User: The target is an Apea-like HEPN domain-containing protein from Vibrio, possibly one domain of it: MKLYLTCMECFSGDHWSYPAELQDSGLYTLECRHGHKTNISLQNHRYEVLFELGLNAILDGYYREAISSFTSSLERFYEHAINVICIGHDISVEQRDEVWKMVSAQSERQYGAFSYLYLFGCKDIPPKLPRSKIELRNNVVHKGKIATKAQAIAYGEAVMGVVLPVLARLEQQYSDAIQTLVWEHLANIREASDKVSRPVTMNVGSILSNMENSLTLEEKIGSIQKTRKHYQWVESNFA

The starting binder is a nanobody: DVQLQASGGGSVQAGGSLRLSCVASQNVDDFKSTGWYRQVPGSQRERVALIFKKNAFYAGSVEGRFTISRDNAKNSIYLQMNNLKPEDSAVYYCRAEKKRVYWGQGTQVTVSS

Folding the sequences together gives this model.
Amino acid sequence: MKLYLTCMECFSGDHWSYPAELQDSGLYTLECRHGHKTNISLQNHRYEVLFELGLNAILDGYYREAISSFTSSLERFYEHAINVICIGHDISVEQRDEVWKMVSAQSERQYGAFSYLYLFGCKDIPPKLPRSKIELRNNVVHKGKIATKAQAIAYGEAVMGVVLPVLARLEQQYSDAIQTLVWEHLANIREASDKVSRPVTMNVGSILSNMENSLTLEEKIGSIQKTRKHYQWVESNFA
Amino acid sequence: DVQLQASGGGSVQAGGSLRLSCVASQNVDDFKSTGWYRQVPGSQRERVALIFKKNAFYAGSVEGRFTISRDNAKNSIYLQMNNLKPEDSAVYYCRAEKKRVYWGQGTQVTVSS
Repeated sequence: MKLYLTCMECFSGDHWSYPAELQDSGLYTLECRHGHKTNISLQNHRYEVLFELGLNAILDGYYREAISSFTSSLERFYEHAINVICIGHDISVEQRDEVWKMVSAQSERQYGAFSYLYLFGCKDIPPKLPRSKIELRNNVVHKGKIATKAQAIAYGEAVMGVVLPVLARLEQQYSDAIQTLVWEHLANIREASDKVSRPVTMNVGSILSNMENSLTLEEKIGSIQKTRKHYQWVESNFA
Repeated sequence: DVQLQASGGGSVQAGGSLRLSCVASQNVDDFKSTGWYRQVPGSQRERVALIFKKNAFYAGSVEGRFTISRDNAKNSIYLQMNNLKPEDSAVYYCRAEKKRVYWGQGTQVTVSS
């Protein structure tokens, strides 16, 4: 999966985009063709990026890899939701990080911790990944199952069925905490930035955001395919 | 145990300025996070400004009008509030984070039309 970076100093409306490989840090350095140097911080949370990787894997025909990326997305989402609820109840970063280490090694422990915090914070039972989808994931990850395209799509839809309702409830009840977590995320990335460059923030469209939750998974895959074709055309005609 | 004492609230006309102060019982550079929150009666407390890892962040409603800062020599956290609007009227609380979260007692800001 590639990100397409834009130099804001070169004025919007130019067809210049600069493909970049995903960085684990979320920090990107761009030097445009006019010599402008920019540090770019990816505002998207890890669970959003990992889900987009799963969509790109489906488009490329890598179905077990898509299921793996969607699984990692769901696990990062449980961590995100735990942090949101903790922030909303005045739990410090240090307290959250210490307790997270106790549960982070196993998906079942992560879901258990999330489930009880959600029950406490929201007074509701959270949605759960269906047992059949847990079995599919386990067969793919541990037993070498070759998943079909249909299975990868259904698994991604099941992950959305957990993430989207939870995210909507957290935005209703913990919107201030969600914003705090965005600010902590950006500050962590910016701590490593080049001080001589102008820092900017970038946000890519995500099907796991409330602003895009009207799309089906297949519609989003089609949108990604159109975006890839557009930038290939741009690179061929304006490079 | 950390103690925070907020002050500097008052009444002003719309378009006016106020500076809120929060004095801590310890060095403010020891905090991982410092910030200002506000609350209108009957509403949830909302974040106004935050310093985390030397980065300042602002709620959209106050960005460009408010400035958060720290003065380690005075153990103080400040909120400079300019171009105040009636919707800025609230009790303002300072907050600091070390191993735990600590709150000040609040200071009232009232902005009249």

Where does it sit?

Expert: The structures and binding outcomes here are all computer predictions, not measurements. Numbering is sequential along each chain, with no antibody scheme.

The nanobody spans two mostly helical stretches of the target. Its CDR3 and framework W103 meet target D90, S92 and V93, while K32 in CDR1 pairs with target E94. Along the other stretch, framework R47 forms a salt bridge with target D176, and CDR2 covers a patch around target W183, L186 and A187.

User: What does K98L/K99Q do?

Expert: It is predicted to improve binding and becomes the working design. In CDR3, position 98 still only grazes target S92 and E94, and 99 keeps its backbone hydrogen bond to S92. Binder N55 gains packing against target R190, while binder R47 loses it against target Q179. These small shifts do not clearly explain the gain.

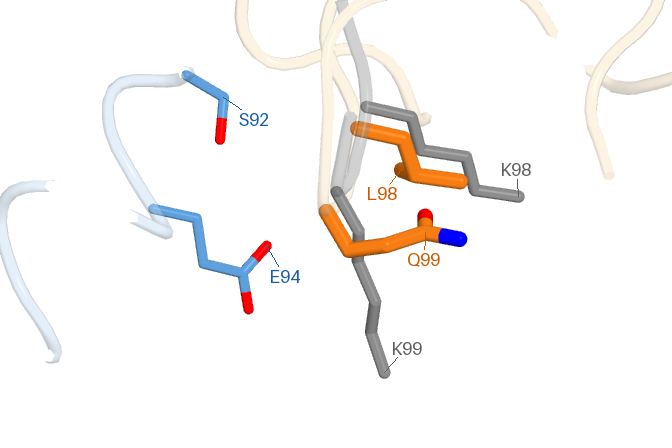
K98L/K99Q beside target S92 and E94, with old side chains gray, new ones orange and target residues blue. These views use one predicted model apiece and draw its polar contacts as dashes; the text counts only contacts that most of the models share.

User: And F52Y/F57Y?

Expert: This mutant scores below the working design. In CDR2, F52 lies against target V93, E184 and A187, and F57 against W183, L186 and A187. With tyrosines, the nanobody moves to a surface around target T6 and H15. The added hydroxyls may suit the original, largely nonpolar patch poorly.

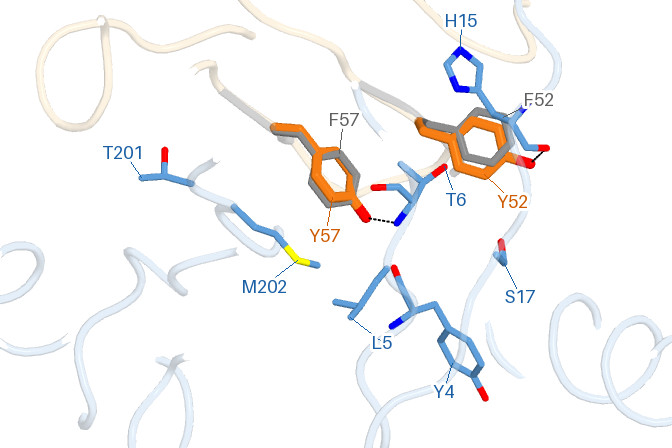
F52Y/F57Y near target Y4, T6, H15 and M202, with the earlier binder overlaid on the mutant's pose.

User: What about N55Y/E97K?

Expert: It is expected to be a weaker binder. Binder N55 touches target A187 and R190, and E97 in CDR3 hydrogen-bonds to the backbone of target V93. The pose changes, and neither replacement holds a steady contact. Lysine could ease repulsion from nearby target E184, but its side chain cannot accept a hydrogen bond, which may matter more.

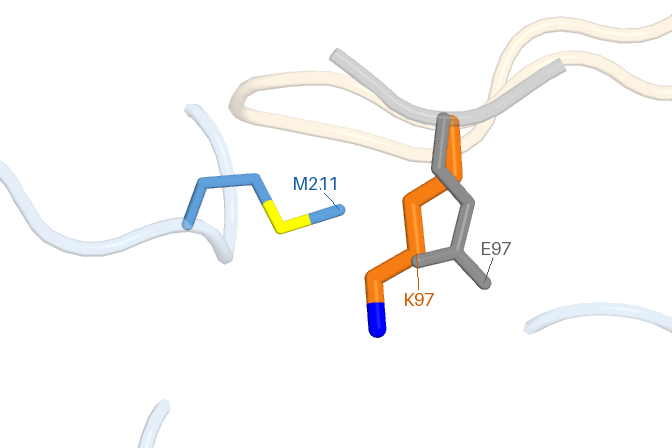
E97K near target M211, with the earlier binder overlaid on the mutant's pose.

User: How does Y58K/L98Y fare?

Expert: It is a predicted loss. Binder Y58 only brushes target W183, as binder L98 does target S92 and E94. The mutant docks differently, with neither position engaged. Such light original contacts leave the cause unclear.

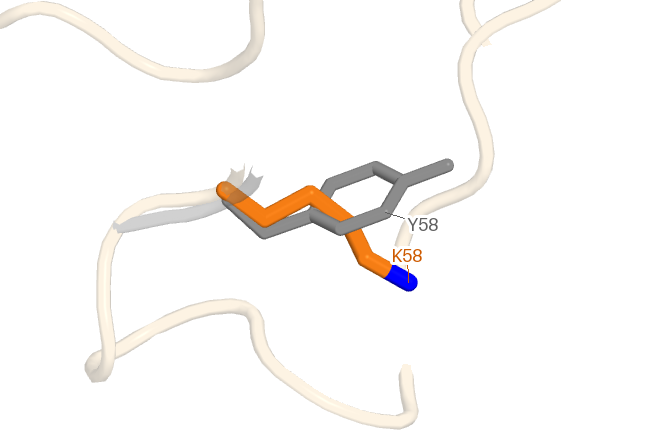
Y58K with the earlier binder overlaid on the mutant's pose and no target residue close enough to draw.

User: What happens with L50D/F52W/N55Q?

Expert: It is predicted to destabilize the complex greatly. L50 in CDR2 rests on target W183, whereas aspartate finds no steady partner. The nanobody relocates, with its W52 against target H15 and its Q55 against target V204 and Y231. A charge at a hydrophobic contact and extra bulk at 52 are both plausible causes.

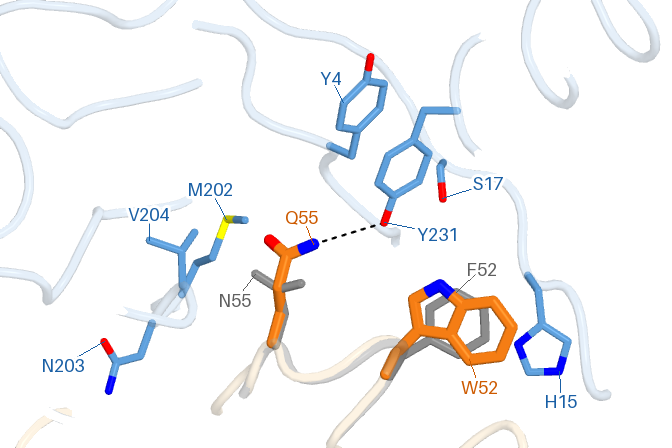
F52W/N55Q near target H15, V204 and Y231, with the earlier binder overlaid on the mutant's pose.

User: And L50Y/Y58F?

Expert: This scores far below the working design. The pose shifts, and both positions lose their contact with target W183. Tyrosine may be too large for the space leucine fills, though the edit at 58 could contribute.

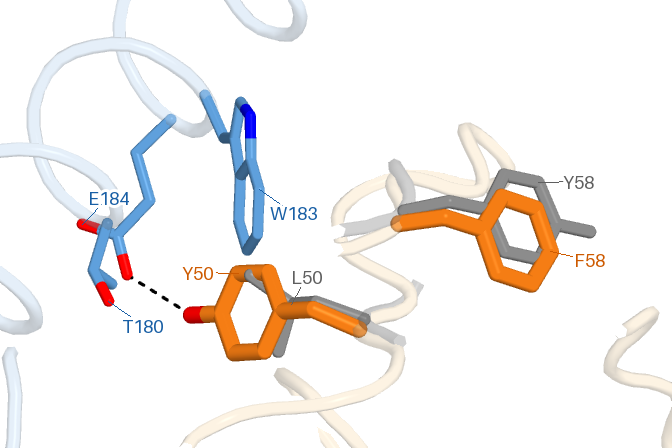
L50Y/Y58F beside target T180, W183 and E184.

User: What does F57I/Y58F do?

Expert: It brings a large predicted loss. Instead of covering target W183, L186 and A187, binder position 57 lands on target T6, M8 and V200, while binder F58 pairs backbones with target T201. Branched isoleucine may be a poor substitute for a flat ring at the original site.

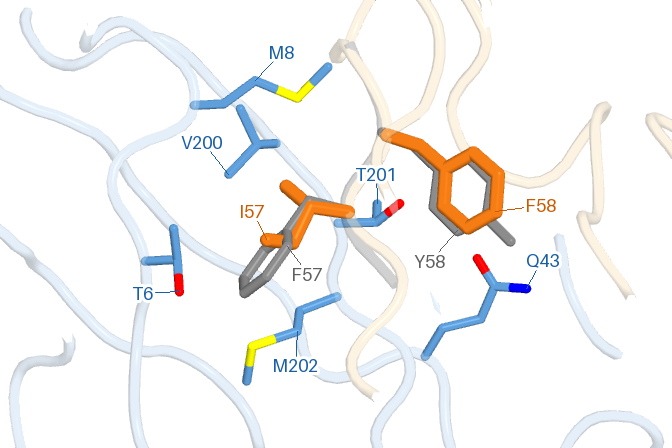
F57I/Y58F near target T6, M8, V200 and T201, with the earlier binder overlaid on the mutant's pose.

User: How about L50V/A59Y/E97Q?

Expert: It is expected to be a much weaker binder. No reliable pose emerges, so the new contacts are unknown. The edits shorten binder L50 and enlarge A59, both beside target W183, and neutralize the glutamate that bonds to target V93. Any of these could be responsible.

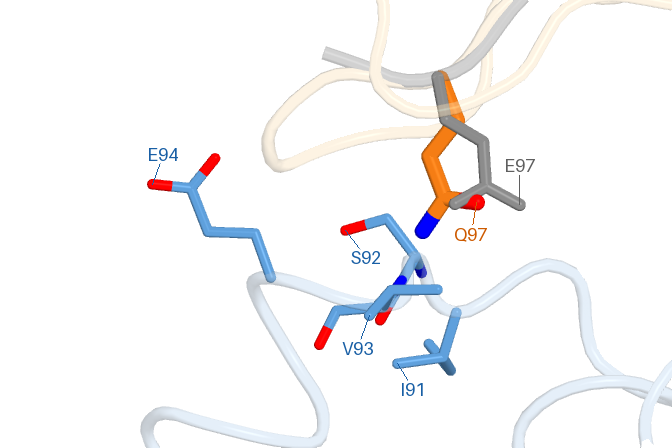
E97Q overlaid on the earlier pose, near target I91, S92, V93 and E94.

User: What about F52V/N55F/R100Y?

Expert: It is expected to be a much stronger binder and becomes the working design. The smaller binder V52 keeps target E184 and A187 but gives up V93. Binder F55 retains target A187 and R190 and adds E191, while Y100 in CDR3 packs against target Q95, which arginine only skims. Elsewhere, binder R47 trades target T180 for Q179, and binder Q99 gains target E94. The new rings probably cover the carbon portions of long polar side chains well, but no edit can be credited alone.

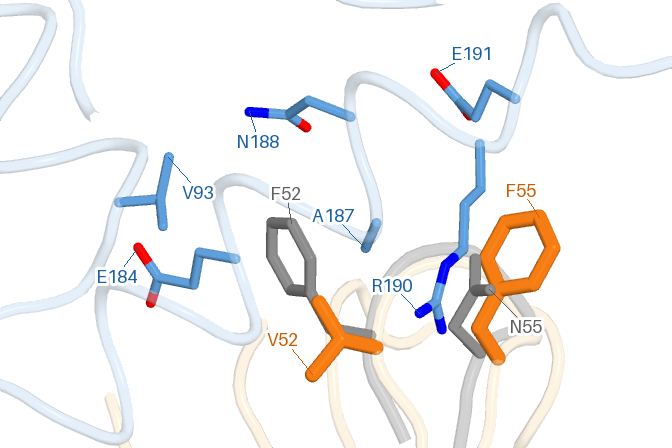
F52V/N55F beside target V93, E184, A187, R190 and E191.

User: And F57L/A59G?

Expert: This is predicted to impair binding severely. The mutant cannot be placed with confidence. Leucine removes the ring lying on target W183, L186 and A187, and glycine may loosen the binder's backbone nearby.

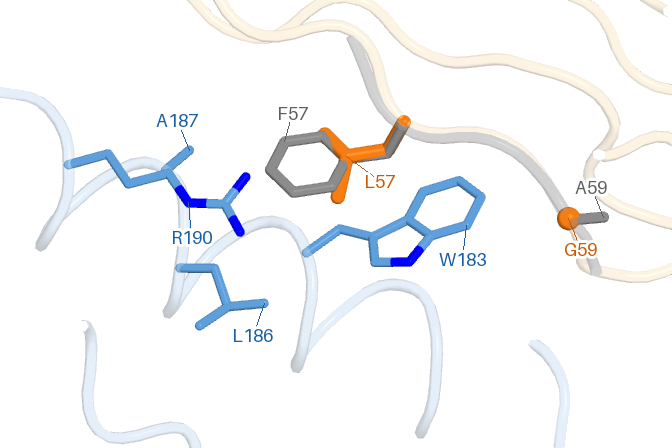
F57L/A59G overlaid on the earlier pose, near target W183, L186 and A187.

User: How does F55L/F57Y fare?

Expert: It scores far below the working design, and its pose is uncertain. The binder's two phenylalanines flank target A187. Leucine may cover target R190 and E191 less well, and tyrosine may bring a hydroxyl too near nonpolar target L186.

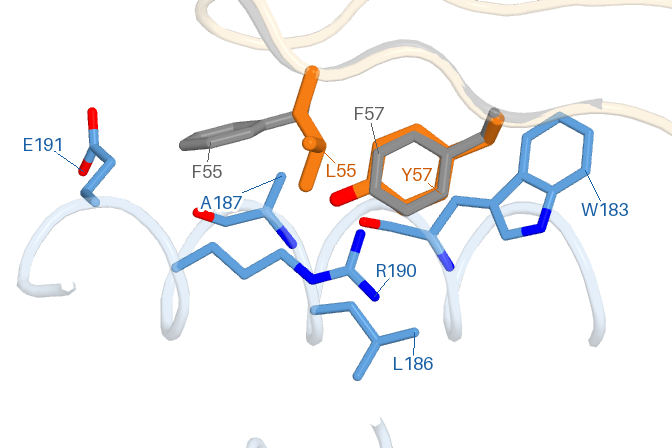
F55L/F57Y overlaid on the earlier pose, near target W183, L186, A187, R190 and E191.

User: What happens with F57A/Y58V?

Expert: The predicted loss is large, with no dependable structure to inspect. Replacing two aromatic side chains with small ones probably leaves target W183 and its neighbours poorly covered.

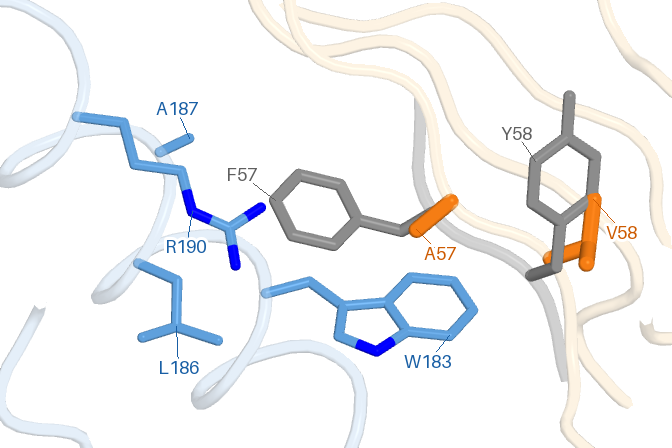
F57A/Y58V overlaid on the earlier pose, near target W183, L186 and A187.

User: And F57M/Y58W?

Expert: It is predicted to destabilize the complex sharply. No trustworthy pose results. Flexible methionine may not reproduce the ring's fit against target W183 and L186, and tryptophan may crowd the edge of that patch.

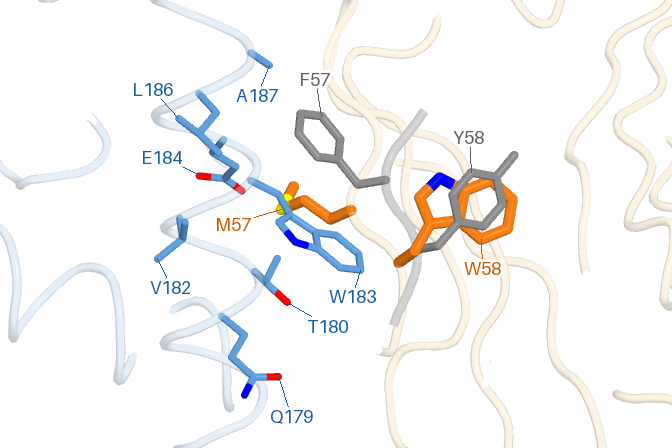
F57M/Y58W overlaid on the earlier pose, near target Q179, W183, L186 and A187.

User: What does K32Y/Q99R do?

Expert: It is predicted to stabilize the complex and is carried forward as the working design. Binder position 32 gives up its salt bridge to target E94, and the tyrosine packs against target V93 and E184. Binder R99 keeps the backbone bond to target S92 and adds salt bridges to target E94 and E98. The edits may be complementary, with arginine taking over the acidic partner while tyrosine covers the valine that binder V52 no longer reaches.

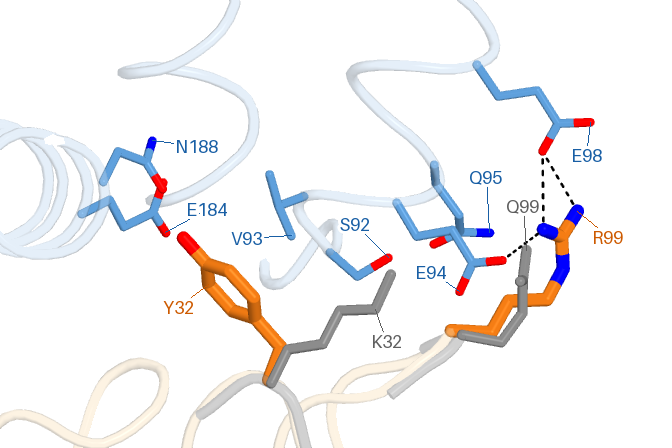
K32Y/Q99R beside target S92, V93, E94, E98 and E184.

User: How about Y32R/F57L?

Expert: This mutant scores far below the working design. It stays at the site, but binder R32 keeps only target V93, and binder L57 keeps only target W183, losing L186 and A187. Binder R47 rearranges its hydrogen bonds, and binder W103 loses its bond to target D90. Reduced packing at both edited positions is a likely cause.

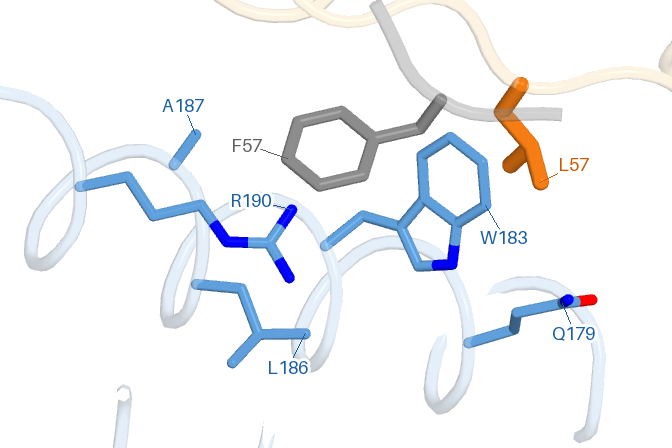
F57L beside target W183, L186 and A187.

User: And F57W/R95T?

Expert: It is predicted to impair binding greatly. The nanobody leaves the target W183 patch, and its W57 settles among target L5, T6, M8, I40 and M202. Binder R95 has only a glancing contact with target D90, and threonine has no steady one. Tryptophan may be too bulky for the original fit.

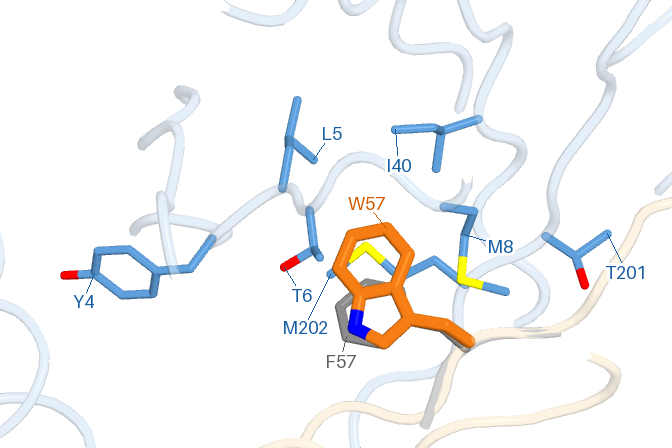
F57W near target L5, T6, M8, I40 and M202, with the earlier binder overlaid on the mutant's pose.

User: What about Y32R/F57V/Y100Q?

Expert: It is expected to be a far weaker binder, and no pose is reliable. Three binder rings disappear: Y32 from target V93 and E184, F57 from the target W183 patch, and Y100 from target Q95. Lost packing plausibly explains the result.

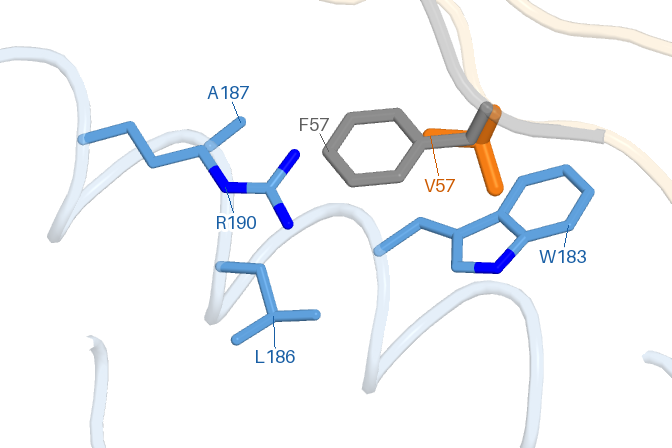
F57V overlaid on the earlier pose, near target W183, L186 and A187.

User: Which design comes out best overall?

Expert: The one carrying K32Y/F52V/N55F/K98L/K99R/R100Y. It scores far above the starting nanobody, and its interface is predicted with confidence.

Its sequence is: DVQLQASGGGSVQAGGSLRLSCVASQNVDDFYSTGWYRQVPGSQRERVALIVKKFAFYAGSVEGRFTISRDNAKNSIYLQMNNLKPEDSAVYYCRAELRYVYWGQGTQVTVSS

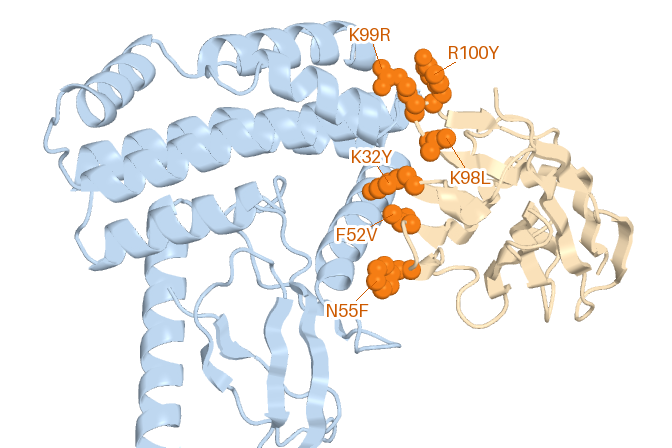
The whole final complex, with the target pale blue, the binder pale orange and side chains that differ from the start as orange spheres.

User: What does this target want from a binder?

Expert: The predictions favor a hydrophobic CDR2 face along the target helix from W183 to E191: leucine at 50, compact valine at 52, and phenylalanines at 55 and 57. They also favor binder tyrosines at 32, against target V93 and E184, and at 100, against target Q95. These preferences come from combined edits, so individual contributions remain uncertain.

Around that packing, positive side chains meet the target's acids: binder R47 with D176, binder K53 with E191, and binder R99 with E94 and E98. Binder E97, W103 and the backbone at 99 supply hydrogen bonds to target V93, D90 and S92, respectively. Binder R47, K53 and W103 are never edited, so their roles rest on modelled contacts alone.

Above all, the predictions argue against replacing binder F57. Every mutant that does so scores lower, whether the replacement is smaller, larger or more polar, although each also carries another edit. Mutants that alter binder L50, Y58, A59 or E97 are likewise predicted losses, so those residues are best kept too.